# Replacements in a minibinder against FlgG

The target was the flagellar biosynthesis protein FlgG.

Target sequence: MHNDIYQAFVSCFNEIGELNVTEEEFSEKSEMLNRWMMTLDEEMRAQVAEQVSPYIIKAAQHIRDKQKILEEMIMSNDGRMKANAFYGKY

Starting binder sequence: GMTPEERRRAEVIVERIDDLAARIRRVRADRGMDPGARERELERLKGQYRAANRDFDDEVGADMADDNRTLRALLDFYRDVLAPIVDPDAQ

The two are predicted to dock like this:
């Protein structure tokens, strides 16, 4: 795609598919992309939608994976705090 | 998953917590240290341990809130804009 709006949207994602901008910046770029897509005929709009969908899915999966890691860190840290309370009040 | 920077920040805090716990155990077991000095050092290390745990909770809590907002934005864009086009039968 040679379109500047399309390229600005894709540039929100790094080489491994993680979102590399703030939520606010992503929302701005996605709104711009949506408006540009509405100017295309249906065939081109479908092609763009199919091209960008994997970026969304992959970035969402990365965030779900990070949430799992954060949950594990919280559980591990809670276990350490409980163990250390045995030796003194924390 | 996590950005390298987010992971590194959280891991640094965990490493510090583990180091402080180990230092507390070593000081508690140190029979060569004056008992009064040992008690003061234990209280100092426990204070640092509690502060490090608060830093961890703050770091992880902020990351989780940001992740939830970002995930919602991604999923809303997919559901509201992309899915009707690429998967109209699922609508």
């Amino acid at each position: 795609m040679h379109n500047d709006i399309y390229q600005a949207f894709v540039s929100c994602f790094n080489e491994i598919g993680e979102l590399n901008v703030t939520e606010e910046e992503f929302s701005e770029k996605s709104e711009m992309l949506n408006r540009w897509m509405m100017t295309l005929d249906e065939e081109m709009r479908a092609q763009v939608a199919e091209q960008v969908s994997p970026y969304i899915i992959k970035a969402a999966q990365h965030i779900r994976d990070k949430q799992k890691i954060l949950e594990e860190m919280i559980m591990s840290n809670d276990g350490r705090m409980k163990a250390n309370a045995f030796y003194g009040k924390y | 998953g996590m950005t390298p920077e987010e992971r590194r920040r959280a891991e640094v805090i965990v490493e510090r917590i583990d180091d402080l716990a180990a230092r507390i155990r070593r000081v508690r077991a140190d029979r060569g240290m004056d008992p009064g000095a040992r008690e003061r050092e234990l209280e100092r290390l426990k204070g640092q341990y509690r502060a490090a745990n608060r830093d961890f909770d703050d770091e992880v809590g902020a990351d989780m809130a940001d992740d939830n907002r970002t995930l919602r934005a991604l999923l809303d864009f997919y559901r509201d804009v992309l899915a009707p086009i690429v998967d109209p039968d699922a609508q």

The structures and binding effects described here, however plausible, were computed rather than measured.

## D18W

The first mutant put tryptophan in place of the binder's D18, a helix 1 residue that formed a salt bridge with target R80. The score was essentially unchanged, and the starting design was retained. W18 only grazed target S76 and N77, and binder Y49 lost its hydrogen bond to target N84, so neither polar link seemed essential here.

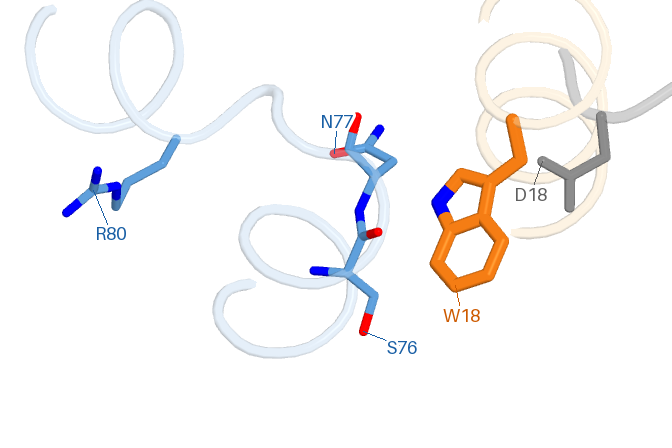
D18W beside target S76, N77 and R80, with the old side chain gray, the new one orange and target residues blue. Only one of the repeated predictions is pictured each time, with dashes for its possible hydrogen bonds; the text counts only contacts that most of the models share.

## D67A

In binder helix 2, D67 lay against target I63 and was replaced by alanine. This mutant was superior by the score and became the best design so far. A67 merely brushed target I63 and Q67. Binder M64 gained contact with target Q67 and binder Y78 with target I56, while binder L71 lost target I63. The likely benefit was the removal of a charge from beside a hydrophobic side chain, where a carboxylate sheds water with little in return.

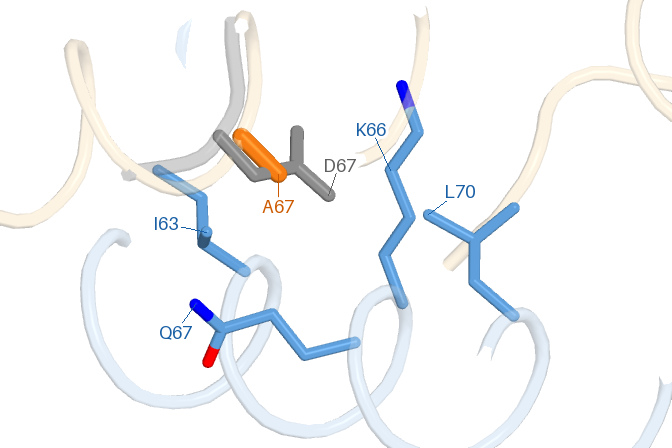
D67A with target I63, K66, Q67 and L70.

## I24L/A73K

This pair changed binder I24, in helix 1 and without steady target contact, and A73, which rested on target E23 and F26 from helix 2. It scored level with the best design so far and was set aside. L24 stayed off the target, while K73 kept both neighbors and added a salt bridge to E23. Competition from water may have left that ion pair worth little.

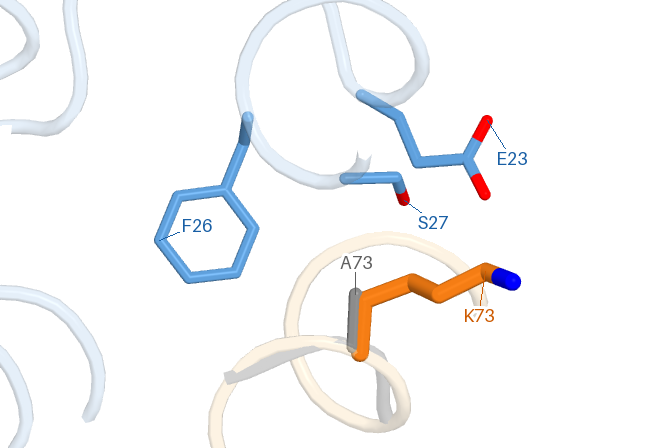
A73K with target E23, F26 and S27.

## L74K/I85V

Both replacements fell in binder helix 2, where L74 met target F26, I56 and A59, and I85 met target R45, A46 and A49. The score hardly moved, and neither was kept. V85 preserved its partners. K74 lay along target L19, F26 and I63 and formed a salt bridge with E23, perhaps making up for the leucine contacts it gave up.

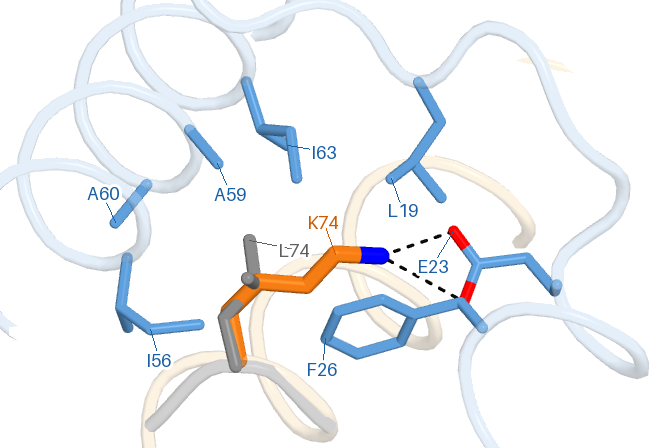
L74K among target L19, E23, F26, I56, A59 and I63.

## D18N

Asparagine removed the charge with which binder D18 paired with target R80, while keeping roughly its shape. The mutant was comparable to the best design so far, so D18 stayed. N18 made only glancing contact with R80, and binder A10 lost target M73. Again, the salt bridge appeared dispensable.

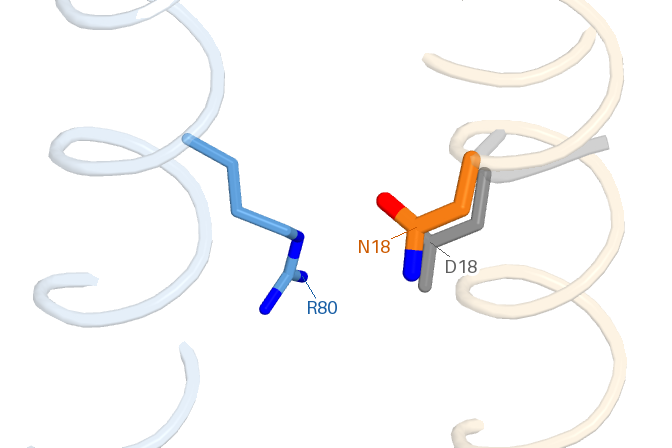
D18N next to target R80.

## F77V

Binder F77, in helix 2, sat among target F9, F26, S30, L33 and I56 and was replaced by valine. By the score there was little difference, and F77 remained. V77 reached only F26 and S30. Binder Y78 lost target I56, while binder L74 gained target A60. The contacts did not explain why losing so large a ring was tolerated.

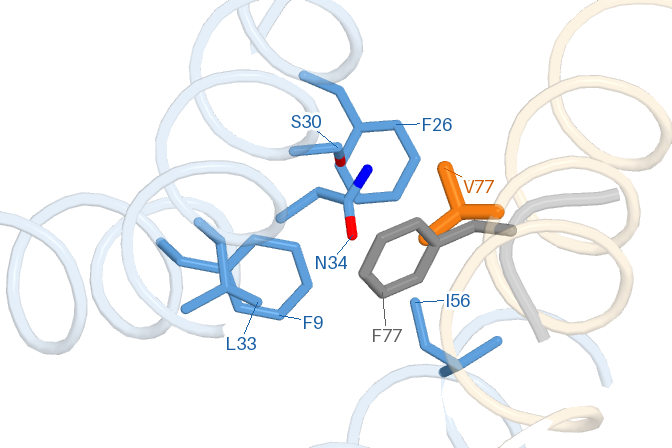
F77V among target F9, F26, S30, L33 and I56.

## M64Q

Glutamine replaced binder M64, whose side chain ran from helix 2 along target Q67, L70 and E71. The result was a near tie, and methionine was retained. Q64 held only L70; binder Y78 picked up target I57, and binder A10 lost target M73. Methionine's extra contacts apparently counted for little.

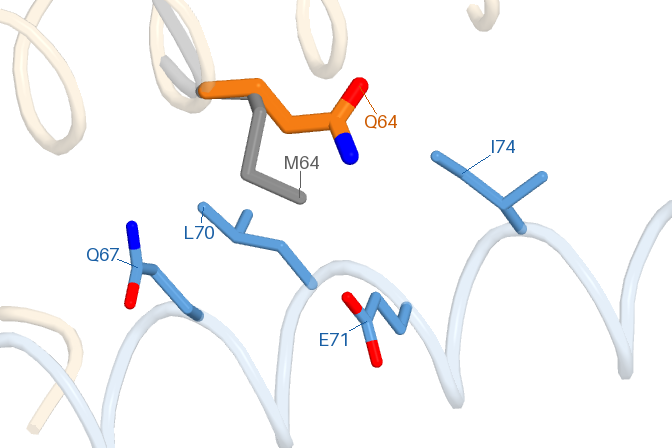
M64Q with target Q67, L70, E71 and I74.

## K46D/Y49F

These replacements altered two lightly engaged residues of binder helix 2: at this stage K46 skimmed target K89, and Y49 skimmed target M81 and N84. Neither superior nor inferior by the score, the mutant was left behind. D46 had no lasting target contact, whereas F49 settled more closely against M81 and N84. The effects may have been small, or may have cancelled.

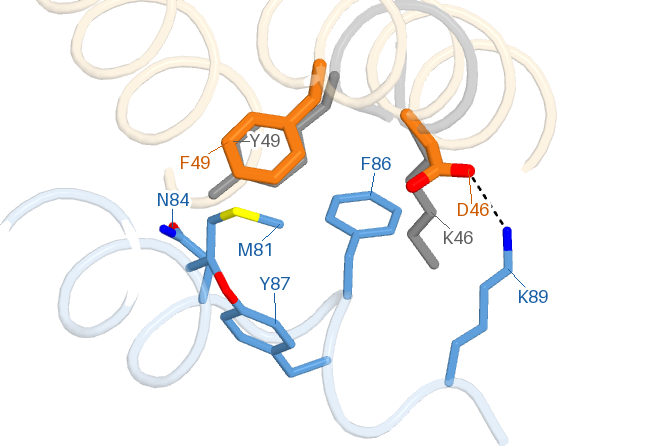
K46D/Y49F with target M81, N84 and K89.

## L71P

Binder L71, within helix 2, contacted target A60 and R64 and was replaced by proline. This mutant was far inferior by the score and was dropped. P71 met target I63 instead, and contacts appeared between binder R50 and target Y90 and between binder L74 and target L19. Proline lacks the amide hydrogen needed for a helical hydrogen bond, so it probably strained the helix carrying most of the interface, besides shortening the side chain.

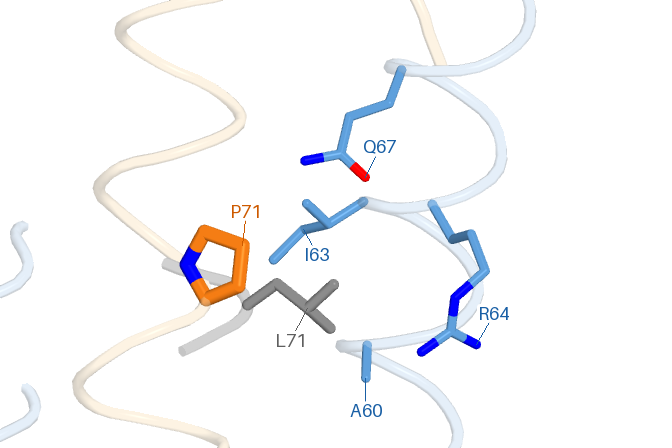
L71P with target A60, I63, R64 and Q67.

## A21L

In binder helix 1, A21 only just reached target N84 and was enlarged to leucine. The score stayed about where it was, and the replacement was not adopted. L21 leaned on target R80 and N84, but covering these polar side chains presumably offered little hydrophobic reward.

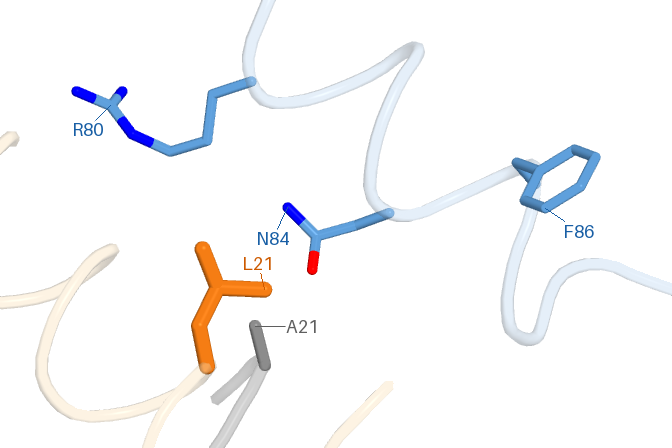
A21L with target R80, N84 and F86.

## L71M/V86N

This helix 2 mutant changed binder L71, against target A60 and R64, and V86, against target A49 and E50. It roughly matched the best design so far, which stood. M71 kept its partners and added target I63, N86 traded its packing for a hydrogen bond to target S53, and binder L74 gained target A60. Methionine is hydrophobic and comfortable in a helix, which may explain the contrast with proline, although it was not tested alone.

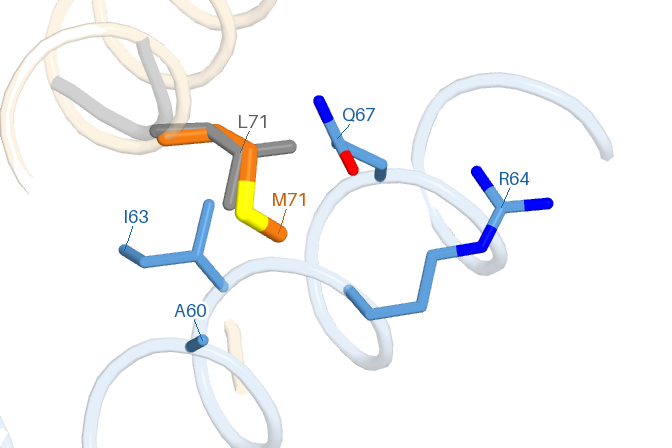
L71M with target A60, I63, R64 and Q67.

## A73G/L82I

Glycine replaced binder A73, beside target E23 and F26, and isoleucine replaced L82, which met target A49, V52 and S53 further along helix 2. No clear change in the score followed, and both were discarded. G73 nearly lost its neighbors, while I82 kept the leucine's. Binder L71 gained target I63 and binder Y78 gained target S53 and I57, though binder A10 lost target M73. Gains and losses may have balanced.

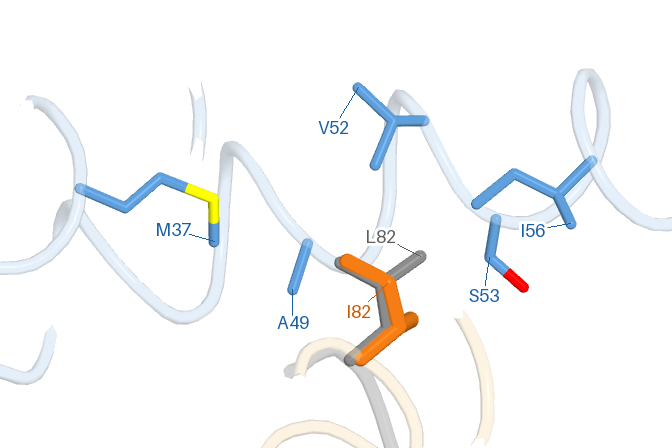
L82I with target A49, V52 and S53.

## A10V/V86L

Two binder side chains grew: A10 in helix 1, which touched target M73, and V86 in helix 2, which touched target A49 and E50. The pair proved superior by the score and joined D67A in the best design so far. V10 and L86 kept the same partners, and binder Y78 gained target I57. Fuller packing at existing contacts was a plausible cause, but neither replacement could be credited separately.

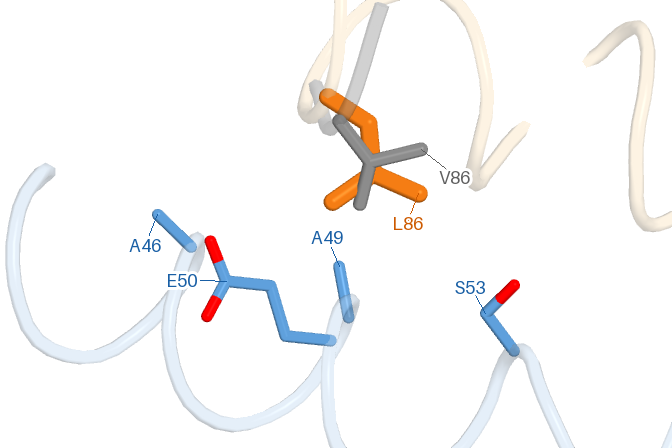
V86L with target A46, A49, E50 and S53.

## D18Y

Tyrosine took the place of binder D18, the salt bridge partner of target R80. By the score this mutant was inferior, and D18 was kept. Y18 scarcely reached R80, and binder F56 lost target I74. Losing the salt bridge was not a sufficient explanation, since tryptophan and asparagine had lost it without penalty. The change at F56 may have mattered, as may the new V10/L86 background.

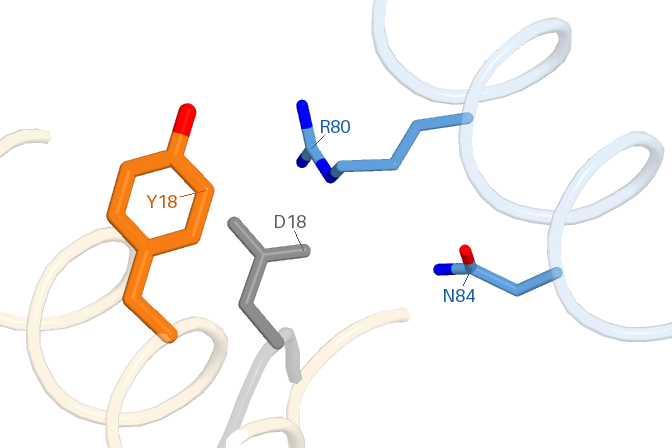
D18Y with target R80 and N84.

## I85L

Binder I85, late in helix 2 against target R45, A46 and A49, was exchanged for its isomer leucine. The two designs scored alike, so isoleucine stayed. L85 held R45 and A49 but not A46, and a backbone hydrogen bond from binder G1 to target E18 disappeared. Together with the earlier valine, this suggested that the exact aliphatic shape mattered little here.

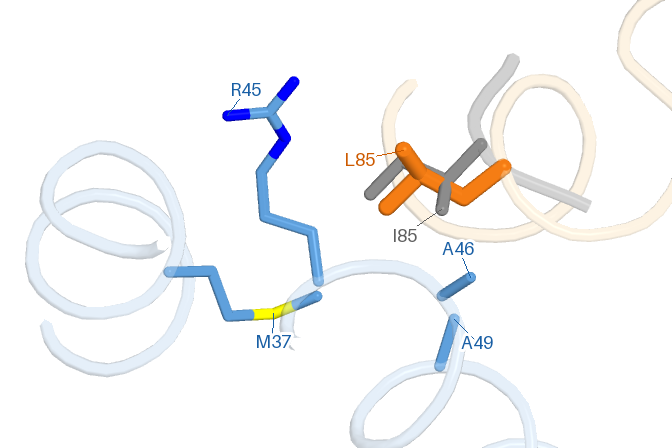
I85L with target M37, R45, A46 and A49.

## D63Q

Binder D63, in helix 2, rested against target L70 and was replaced by glutamine. The mutant came out superior by the score and was carried forward as the best design so far. Q63 contacted the same leucine, so no new partner accounted for the gain. As at binder position 67, a neutral side chain was probably easier than a carboxylate to place against a hydrophobic surface; glutamine also suits a helix better.

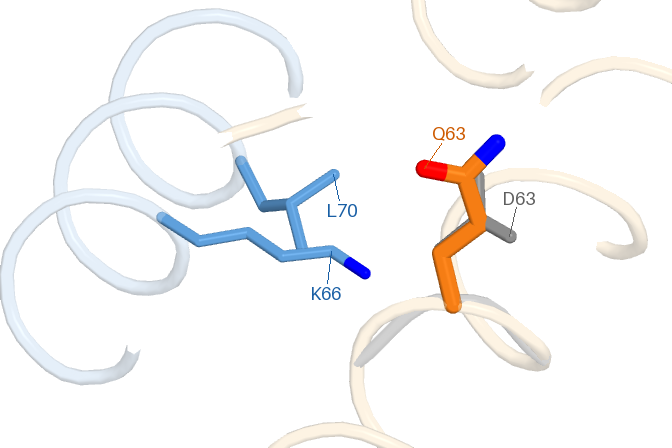
D63Q with target K66 and L70.

## L86I

Isoleucine replaced binder L86, which lay on target A49 and E50. This left the score much the same, and leucine was retained. I86 kept both contacts, while neighboring binder I85 gained target M37 and M38. Either isomer seemed to fit this end of helix 2.

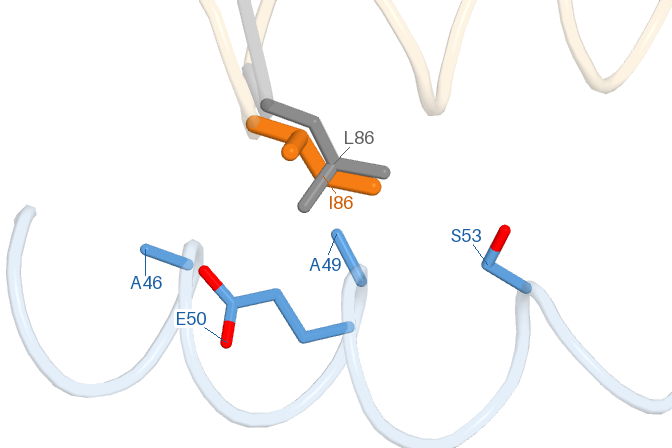
L86I with target A46, A49, E50 and S53.

## R25Q

Binder R25, in helix 1, made marginal contact with target N84 and was changed to glutamine. The mutant was on a par with the best design so far and was not taken up. Q25 had no persistent target contact, and binder Y49 gained target Y90. Position 25 was probably too peripheral to matter much.

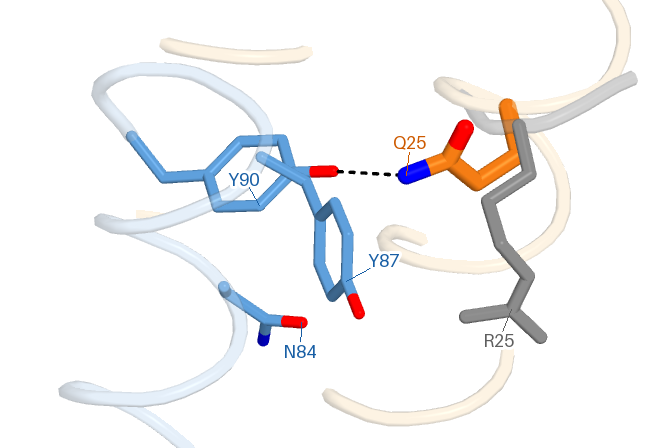
R25Q with target N84, Y87 and Y90.

## A10V/D63Q/D67A/V86L

The best design overall carried these four replacements. It was far superior to the start by the score, and its interface was predicted with confidence.

Final binder sequence: GMTPEERRRVEVIVERIDDLAARIRRVRADRGMDPGARERELERLKGQYRAANRDFDDEVGAQMADANRTLRALLDFYRDVLAPILDPDAQ

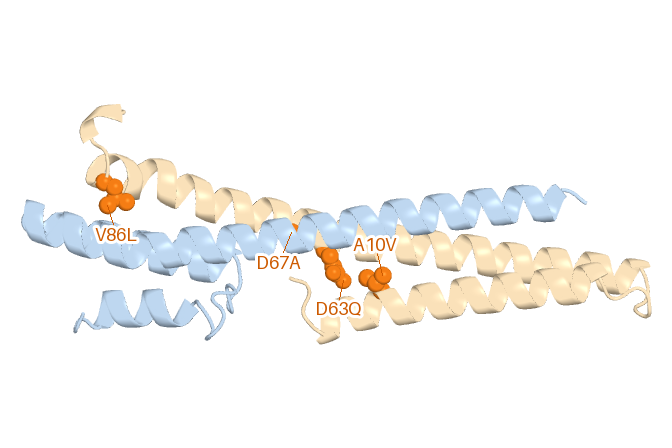
The final complex, with the target pale blue, the binder pale orange and the A10V/D63Q/D67A/V86L side chains as orange spheres.

## What FlgG wants from a binder

The predictions favored a long, unbroken helix 2 with a largely hydrophobic face. Binder F56, V60 and M64 covered the target patch around L70, M73 and I74. Binder L71, L74, F77 and Y78 covered target F26, I56, I57 and A60, and binder L82, I85 and L86 gathered around target A49. Binder Y49, N53 and N68 supplied hydrogen bonds to target N84, N77 and Q67, respectively. Several of these positions were never varied, so their importance rested on the modelled contacts alone.

The clearest preference was for neutral, helix-friendly side chains over aspartate at binder positions 63 and 67, facing target L70 and I63. Somewhat larger aliphatic residues at binder positions 10 and 86 were favored as a pair, while positions 82, 85 and 86 accepted either leucine or isoleucine. Mutants that added a salt bridge to target E23 or a hydrogen bond to target S53 brought no net predicted gain.

The predictions argued most strongly against proline at binder position 71, where leucine or methionine served. They also disfavored tyrosine at binder position 18, where nothing tried improved on aspartate.